The binder covers a surface formed by helices, nearby loops and the amino terminus of a DUF2513 domain-containing protein from Ligilactobacillus. It is an antibody Fv, and residues are numbered sequentially along each chain.

Target: MKLNWDCFYNVLQTIEQHSTTTSNLPFSIFGDLQKEYGKDQVEYCLHQAYEADLLIGDDPFDAQGNFISTSDLSLKGHQFLADQDHNKE

Starting design: VH: EVQLVESGGGLVQPGGSLRLSCAASGFNFRLSSIHWVRQAPGKGLEWVARILLFVDATRYADSVKGRFTISADTSKNTAYLQMNSLRAEDTAVYYCARERLFGDDTIHTLDYWGQGTLVTVSS VL: DIQMTQSPSSLSASVGDRVTITCRASQDVYSYRYDTLAWYQQKPGKAPKLLIYWKDTLESGVPSRFSGSGSGTDFTLTISSLQPEDFATYYCQQYRNHRYTFGQGTKVEIK

Predicted starting complex, target first:
């Protein structure tokens, strides 16, 4: 599946906006993004964010490929959002 | 024509240091991960370290943590492995290998390997 | 780390034989939508070459006599009709969550 960069940045921004504690974040925080990009693209962006060390917690998906939860952004995840223009070059 | 060329191997005494280089060409270096994988003489493959170039994030095998540092210079399309406090068990051929992170065909494993460079740690 | 155990450590076979190599992971290697398992071929004096990724997807240019199978923790590389050029050592590798572990290798010798 091809990465949609707009979806990718919006997924990370959504995690940042909902991050207030160490609690696991449900998939429902991506409701608007699901409608715009589709469930498969949102899940792919979450998988890629995890693979790129942009999230601090455990794998968002279980051994059957089902979404469990997402964690907060890592320091690299925050830096990535702050440096959007350089990351797209 | 993807190329990865390792250099900097040689003979070094225990406790010494050595810096390996991996010069890359023919692909988007910044959208890749570069790995070091080593192979002791007559032995199997052992993953050593990787750097995600897009976010400059590193990971290390437990056997080298605190002694080895992976880094890169994106202006030179080159990755490095700084090896300090070398031990006899670090003797191996060191390969660099590519993982594509972002793009149309992201597979997250090592699809291209260099030729390797020999590091010998001996008195 | 996920430990990878290959068997056998070596085997001898004749040209045309079906060869099977197994790989067992200490933990499930499934991530997202794929079994994150790869197979590599290494000939003497050369770097490893990627044969199979995602358990059963052939890398471009790899002959169709190579196939991968399995699930969860148990995986198999099959060479359906061994050729002289298949004399090599084969490694499995898991790459779940950017954690990379190789099996010990299986040396395939042609009689």
């Amino acid at each position: 599946m091809k990465l949609n960069w707009d979806c990718f940045y919006n997924v990370l921004q959504t995690i940042e906006q909902h991050s207030t504690t160490t609690s696991n974040l449900p998939f429902s925080i991506f409701g608007d993004l699901q409608k715009e990009y589709g469930k498969d693209q949102v899940e792919y962006c979450l998988h890629q964010a995890y693979e790129a060390d942009l999230l601090i917690g455990d794998d968002p998906f279980d051994a059957q490929g089902n979404f469990i939860s997402t964690s907060d952004l890592s320091l690299k995840g925050h830096q990535f959002l702050a440096d959007q223009d350089h990351n797209k070059e | 024509e993807v190329q990865l060329v390792e250099s900097g191997g040689g003979l070094v005494q225990p406790g010494g240091s050595l810096r390996l280089s991996c010069a890359a060409s023919g692909f988007n270096f910044r959208l890749s991960s570069i790995h070091w994988v080593r192979q002791a003489p007559g032995k199997g493959l052992e993953w050593v370290a990787r750097i995600l170039l897009f976010v400059d994030a590193t990971r290390y095998a437990d056997s080298v943590k605190g002694r080895f540092t992976i880094s890169a210079d994106t202006s030179k399309n080159t990755a490095y492995l700084q090896m300090n406090s070398l031990r006899a068990e670090d003797t191996a051929v060191y390969y660099c290998a590519r993982e594509r992170l972002f793009g149309d065909d992201t597979i997250h494993t090592l699809d291209y390997w260099g030729q390797g460079t020999l590091v010998t740690v001996s008195s | 780390d996920i430990q990878m155990t290959q068997s056998p450590s070596s085997l001898s076979a004749s040209v045309g034989d079906r060869v099977t190599i197994t790989c067992r992971a200490s933990q499930d290697v499934y991530s997202y939508r794929y079994d994150t398992l790869a197979w590599y071929q290494q000939k003497p004096g050369k770097a490893p070459k990627l044969l199979i990724y995602w358990k059963d997807t052939l890398e471009s240019g790899v002959p169709s006599r190579f196939s991968g199978s399995g699930s969860g923790t148990d995986f198999t590389l099959t060479i359906s009709s061994l050729q002289p050029e298949d004399f090599a050592t084969y490694y499995c590798q898991q790459y779940r969550n950017h954690r990379y572990t190789f099996g010990q290798g299986t040396k395939v010798e042609i009689k």

Every structure and outcome here comes from a model, and none has been checked by experiment. Each variant is built on and compared with the incumbent, the best design so far.

## Variant 1

Heavy-chain Val55 touches target Leu54 and Lys76, while light-chain Tyr32 lies against target Glu43, Tyr44, His47 and Phe61. What do Val55Asp and Tyr32Thr do together?

Prediction: The pair is expected to hurt, and no reliable binding pose emerges. Both mutations give up nonpolar surface, so either could be responsible.

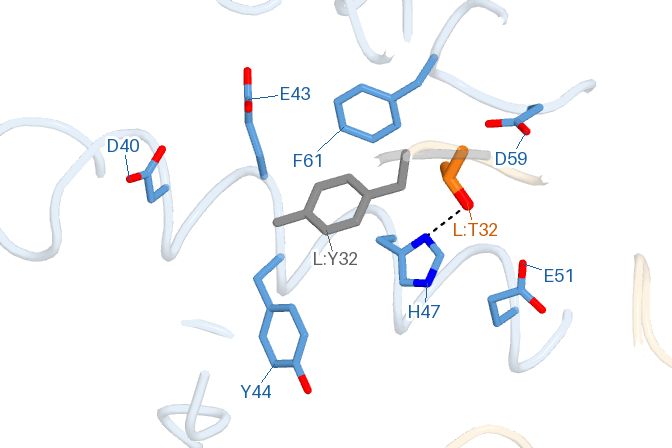
Light-chain Tyr32Thr near target Glu43, Tyr44, His47 and Phe61, with the old side chain gray, the new one orange and target residues blue. Throughout, dashed lines are the polar contacts of just the one model drawn; the description keeps to bonds found in a majority of the models.

## Variant 2

Neither heavy-chain Gly103 nor light-chain Tyr95 steadily touches the target. How do Gly103Gln and Tyr95Lys fare?

Prediction: This variant is predicted to bind better and becomes the incumbent. Lys95 forms a salt bridge with target Glu51, while Gln103 finds no partner. Heavy-chain Phe102 gains contact with target Gln48 and Ala52, though heavy-chain His108 loses its hydrogen bond to Gln48. The charge pairing is a plausible cause, but is not tested alone.

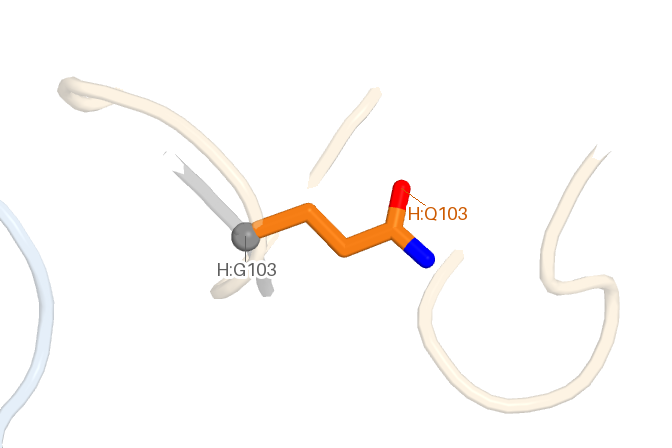
Heavy-chain Gly103Gln, with no target residue close enough to draw.

## Variant 3

Heavy-chain Ala57 rests against target Asp53, and light-chain Ser31 hydrogen-bonds to target Asp59. What follows from Ala57Met and Ser31Met?

Prediction: Predicted affinity falls. Met57 additionally reaches target Lys76, but Met31 only grazes the surface, and heavy-chain Glu99 now sits near the like-charged target Glu51. The lost hydrogen bond and this repulsion may outweigh the added contact.

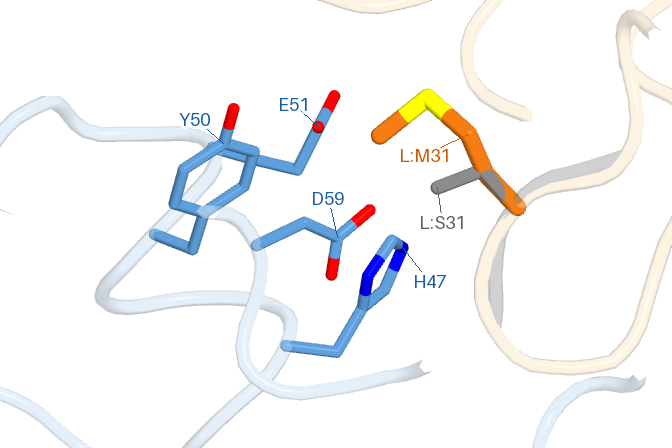
Light-chain Ser31Met near target His47, Tyr50, Glu51 and Asp59.

## Variant 4

Heavy-chain Leu52 contacts target Ala52 and Asp53, and heavy-chain Phe102 nestles among target Leu3, Trp5, Phe8, Gln48 and Ala52. What is the effect of Leu52Asp with Phe102Trp?

Prediction: The predicted effect is negative. Trp102 keeps its neighbors except Gln48, while the binder's Asp52 hardly meets the target. Heavy-chain Asp56 gains a salt bridge to target Lys76, but heavy-chain Val55 lets go of that lysine. Placing a carboxylate near target Asp53 may be part of the cost.

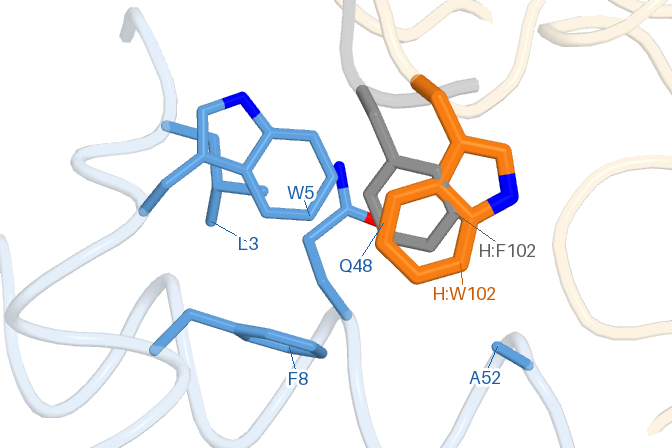
Heavy-chain Phe102Trp near target Leu3, Trp5, Phe8, Gln48 and Ala52.

## Variant 5

Heavy-chain Asp56 hydrogen-bonds through its backbone to target Lys76, and heavy-chain Phe102 covers the patch around target Trp5. How do Asp56Tyr and Phe102Val compare?

Prediction: This is expected to be a weaker binder. Tyr56 loses the hydrogen bond, and Val102 retains only Trp5. Valine is probably too small to span the patch, although either loss could matter.

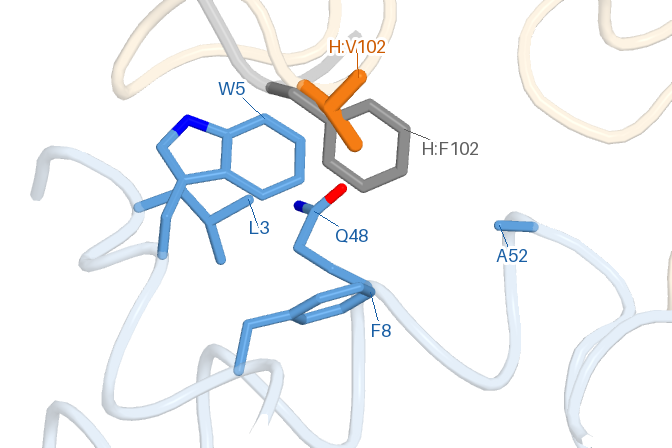
Heavy-chain Phe102Val near target Leu3, Trp5 and Phe8.

## Variant 6

Heavy-chain Arg59 forms a salt bridge with target Asp53, while heavy-chain Asp105 has no steady partner. What about Arg59Ser with Asp105Glu?

Prediction: The variant is predicted to bind worse. The longer Glu105 touches target Met1 and hydrogen-bonds to its backbone, but Ser59 makes no lasting contact. A bond to a potentially mobile chain end may be poor compensation for the salt bridge.

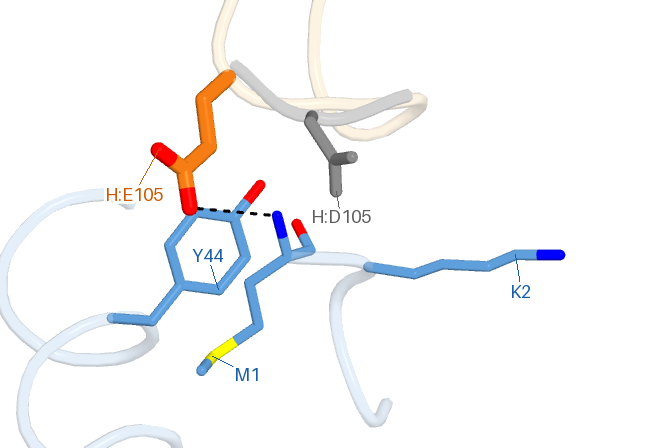
Heavy-chain Asp105Glu near target Met1, Lys2 and Tyr44.

## Variant 7

Heavy-chain Arg50 also pairs with target Asp53, and heavy-chain Val55 sits against target Leu54 and Lys76. Where do Arg50Lys and Val55Trp lead?

Prediction: Predicted affinity drops. Trp55 touches target Ala52, Leu54 and Phe80 and keeps a backbone hydrogen bond to Lys76, but Lys50 loses the salt bridge and merely brushes target Glu51. Arginine's reach and shape may matter beyond its charge, though the tryptophan could share the blame.

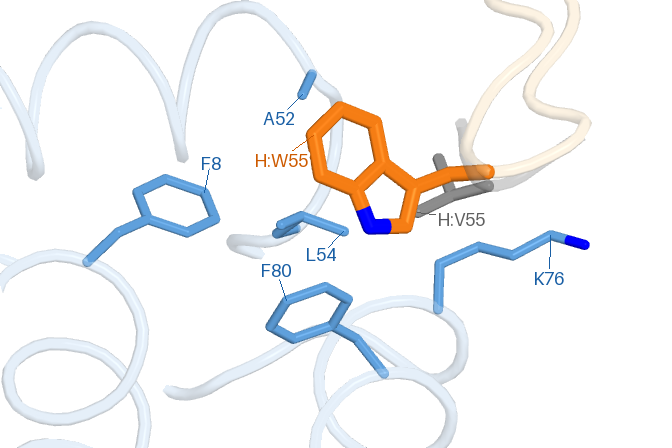
Heavy-chain Val55Trp near target Ala52, Leu54, Lys76 and Phe80.

## Variant 8

Light-chain Tyr32 lies among target Glu43, Tyr44, His47 and Phe61 and hydrogen-bonds to the Tyr44 backbone. What does Tyr32Leu do alone?

Prediction: It is expected to hurt greatly, and the model cannot place the binder with confidence. Leucine, like threonine earlier, lacks the aromatic ring and its far-reaching hydroxyl, suggesting that hydrophobicity alone does not satisfy this site.

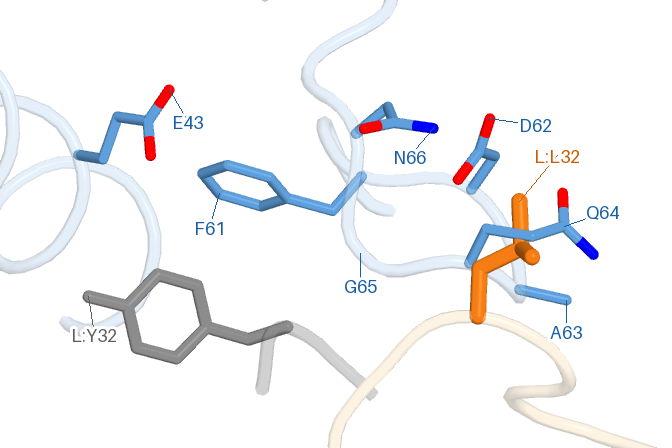
Light-chain Tyr32Leu, laid onto the earlier design's pose, near target Glu43, Phe61 and Ala63.

## Variant 9

Light-chain Ser31 hydrogen-bonds to target Asp59, which light-chain Arg96 only skims in the incumbent. How does the binder respond to Ser31Tyr and Arg96Lys?

Prediction: It is predicted to bind far worse, with no dependable pose. Both bulky replacements for Ser31 appear in weaker variants, hinting that a small hydrogen-bond donor suits this spot, but neither is tested alone.

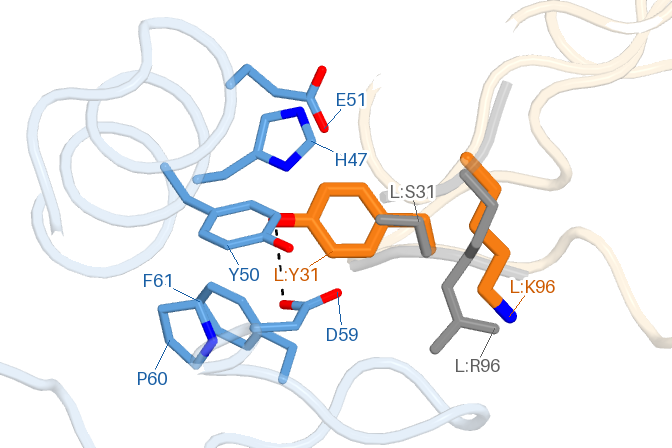
Light-chain Ser31Tyr and Arg96Lys near target Tyr50, Asp59 and Phe61.

## Variant 10

Heavy-chain Val55 contacts target Leu54 and Lys76, and heavy-chain His108 leans on target Glu51. What comes of Val55Ile and His108Asp?

Prediction: The predicted effect is negative. Ile55 keeps Leu54 and the backbone hydrogen bond to Lys76, while Asp108 leaves Glu51 and scarcely reaches target His47. Heavy-chain Phe54 shifts from target Trp5 to Ala52, which heavy-chain Phe102 no longer touches. Repulsion between Asp108 and Glu51 is one likely contributor.

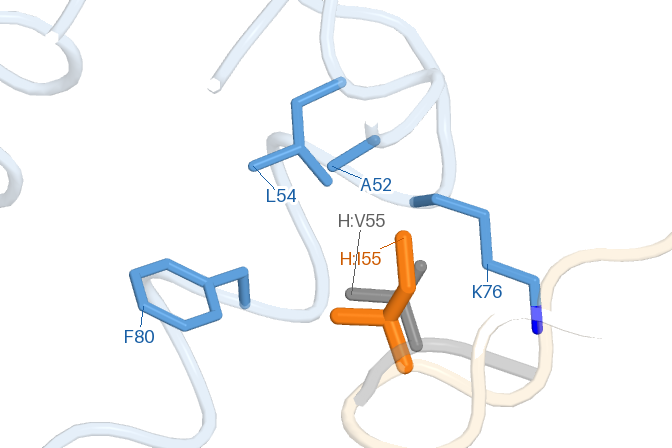
Heavy-chain Val55Ile near target Ala52, Leu54, Lys76 and Phe80.

## Variant 11

Heavy-chain Ala57 touches target Asp53, and heavy-chain His108 touches target Glu51. What if His108Asp comes with Ala57Lys?

Prediction: Predicted affinity falls sharply, and the pose becomes uncertain. Lys57 could in principle pair with Asp53, but might instead crowd the site or repel target Lys76, adding to any penalty from Asp108.

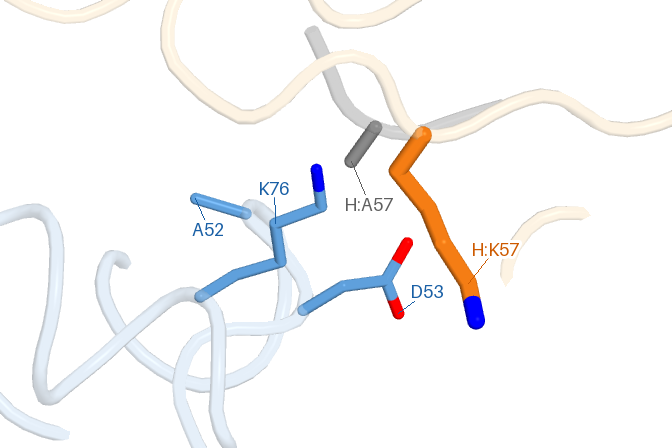
Heavy-chain Ala57Lys near target Ala52, Asp53 and Lys76.

## Variant 12

Light-chain Arg33 forms salt bridges with target Asp40 and Glu43. What does Arg33Ser change?

Prediction: This single mutation is expected to hurt. Ser33 holds no steady contact, so losing a long, positive side chain beside these acids is the likely reason.

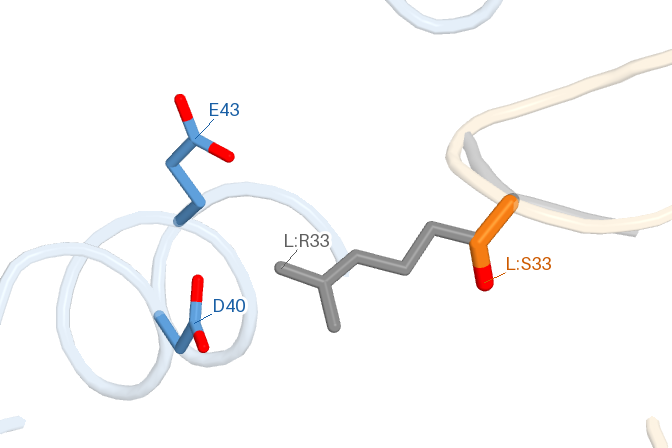
Light-chain Arg33Ser near target Asp40 and Glu43.

## Variant 13

Heavy-chain Arg30 and Glu99 both lack steady target contacts. How do Arg30His and Glu99Arg perform?

Prediction: The variant is expected to be a stronger binder and takes over as incumbent. Arg99 forms a salt bridge with target Glu51, while His30 stays out of contact. Light-chain Asn97 and His98 lose hydrogen bonds to target Tyr50. Turning an acid near Glu51 into a base plausibly outweighs that, though His30 may contribute.

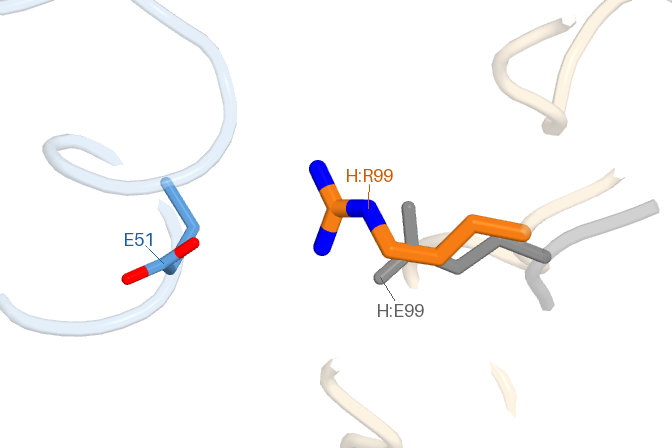
Heavy-chain Glu99Arg near target Glu51.

## Variant 14

Heavy-chain Phe54 meets target Trp5 and Phe80, and heavy-chain Phe102 meets target Leu3, Trp5, Phe8, Gln48 and Ala52. What happens with Phe54Ser and Phe102Ile?

Prediction: The predicted effect is strongly negative, and no convincing pose remains. Removing both rings probably leaves the hydrophobic patch around Trp5 poorly covered.

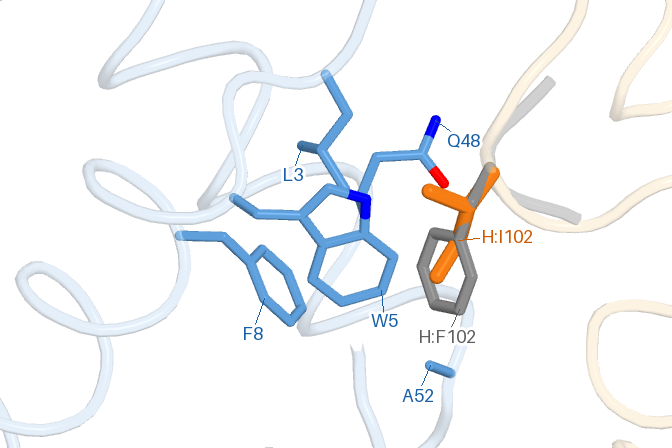
Heavy-chain Phe102Ile near target Leu3, Trp5, Phe8, Gln48 and Ala52.

## Variant 15

Heavy-chain Leu52 lies against target Ala52 and Asp53. What does Leu52Val do by itself?

Prediction: Predicted affinity rises, making this the incumbent. Val52 touches only target Ala52, but other heavy-chain residues gain contacts: Arg99 hydrogen-bonds to the target Glu51 backbone, Leu101 rests on Glu51, and the Phe102 backbone bonds to target Gln48. A smaller, still nonpolar side chain may let the neighboring loop settle closer.

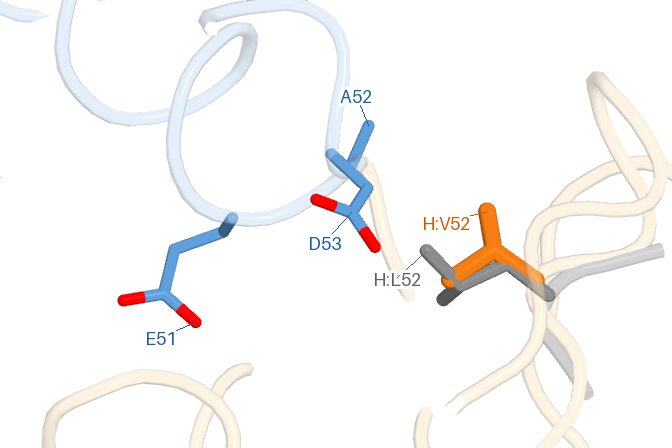
Heavy-chain Leu52Val near target Glu51, Ala52 and Asp53.

## Variant 16

Light-chain Arg33 pairs with target Asp40 and Glu43, and light-chain His98 rests against target Tyr50 and Asp53. How do Arg33Tyr and His98Gly fare?

Prediction: This is expected to be a much weaker binder, without a trustworthy pose. Tyrosine, like serine, cannot form the salt bridges, and glycine removes a contacting side chain, so the losses may compound.

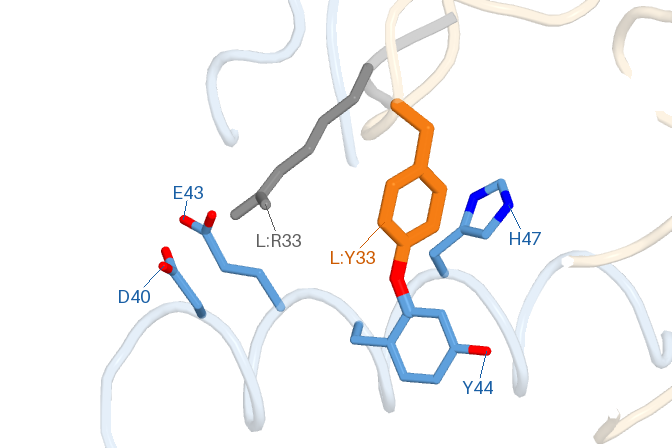
Light-chain Arg33Tyr near target Asp40, Glu43, Tyr44 and His47.

## Variant 17

Heavy-chain Val52 touches target Ala52, and heavy-chain Ala57 touches target Asp53. What is the result of Val52Arg with Ala57Leu?

Prediction: The pair is predicted to bind far worse, and the model settles on no clear pose. Despite the acids nearby, there may be too little room for arginine. Crowding would also fit the weaker variants carrying larger residues at heavy-chain position 57.

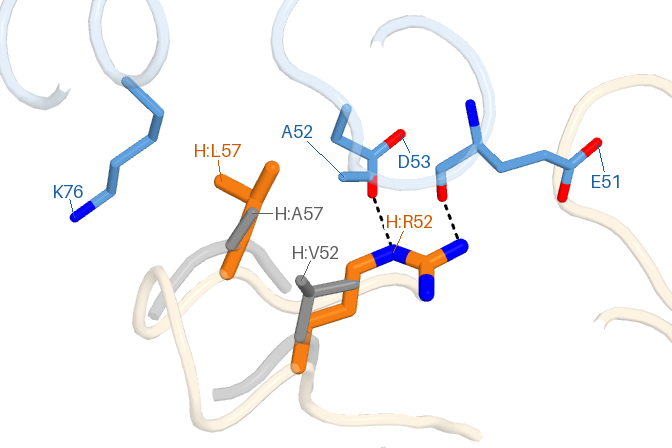
Heavy-chain Val52Arg and Ala57Leu near target Glu51, Ala52, Asp53 and Lys76.

## Variant 18

Heavy-chain Arg100 has no steady partner, while heavy-chain His108 now touches and hydrogen-bonds to target His47. What do Arg100Glu and His108Tyr bring?

Prediction: The pair is expected to help and becomes the incumbent. Tyr108 preserves the His47 interactions, and Glu100 stays out of contact. Heavy-chain Phe54 gains target Phe8 and Ala52, and heavy-chain Arg50 bonds to the target Glu51 backbone. However, heavy-chain Arg99 loses its bonds to Glu51, and heavy-chain Val55 no longer presses against target Lys76. These mixed changes do not clearly explain the gain.

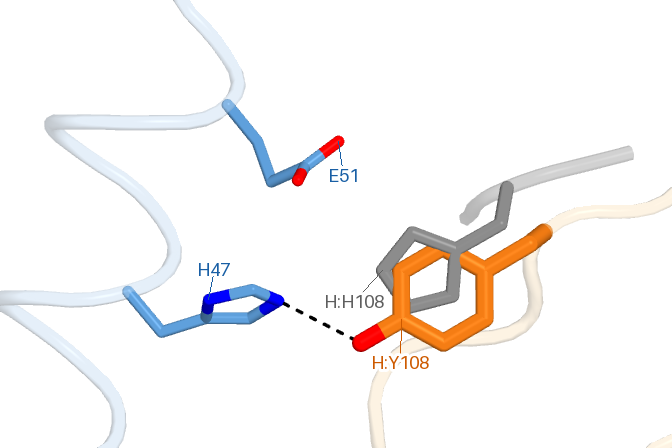
Heavy-chain His108Tyr near target His47 and Glu51.

## The resulting design

Variant 18 is the best overall, with a confidently modelled interface, and is predicted to bind far better than the start. It carries heavy-chain Arg30His, Leu52Val, Glu99Arg, Arg100Glu, Gly103Gln and His108Tyr, plus light-chain Tyr95Lys.

Final design: VH: EVQLVESGGGLVQPGGSLRLSCAASGFNFHLSSIHWVRQAPGKGLEWVARIVLFVDATRYADSVKGRFTISADTSKNTAYLQMNSLRAEDTAVYYCARRELFQDDTIYTLDYWGQGTLVTVSS VL: DIQMTQSPSSLSASVGDRVTITCRASQDVYSYRYDTLAWYQQKPGKAPKLLIYWKDTLESGVPSRFSGSGSGTDFTLTISSLQPEDFATYYCQQKRNHRYTFGQGTKVEIK

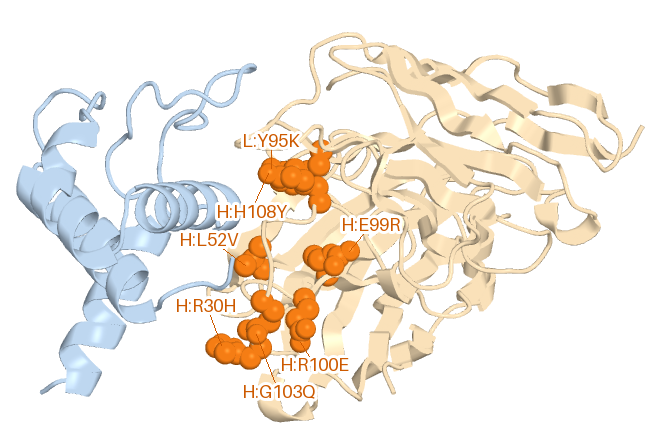
The whole final complex, with the target pale blue, the binder pale orange and side chains that differ from the start as orange spheres.

## What the target wants

The predictions favor aromatic cover: heavy-chain Phe54 and Phe102 over the patch formed by target Leu3, Trp5, Phe8 and Phe80, light-chain Tyr32 beside target Tyr44 and Phe61, and heavy-chain Tyr108 against target His47.

They also favor positive charges facing the target's acids, with heavy-chain Arg50 and Arg59 at Asp53 and light-chain Lys95 at Glu51. Light-chain Arg33 and heavy-chain Arg99 look worth keeping, although their salt bridges are absent from the final model.

Compact residues appear to suit the remaining sites: valine at heavy-chain 52 and 55, alanine at heavy-chain 57, and serine at light-chain 31 to hydrogen-bond with target Asp59.

The predictions discourage removing the aromatic rings, placing acids directly beside target Glu51 or Asp53, and adding bulk at the compact sites. The firmest evidence concerns light-chain 32 and 33 and heavy-chain 52, where mutations are tested singly; the other preferences are inferred from pairs.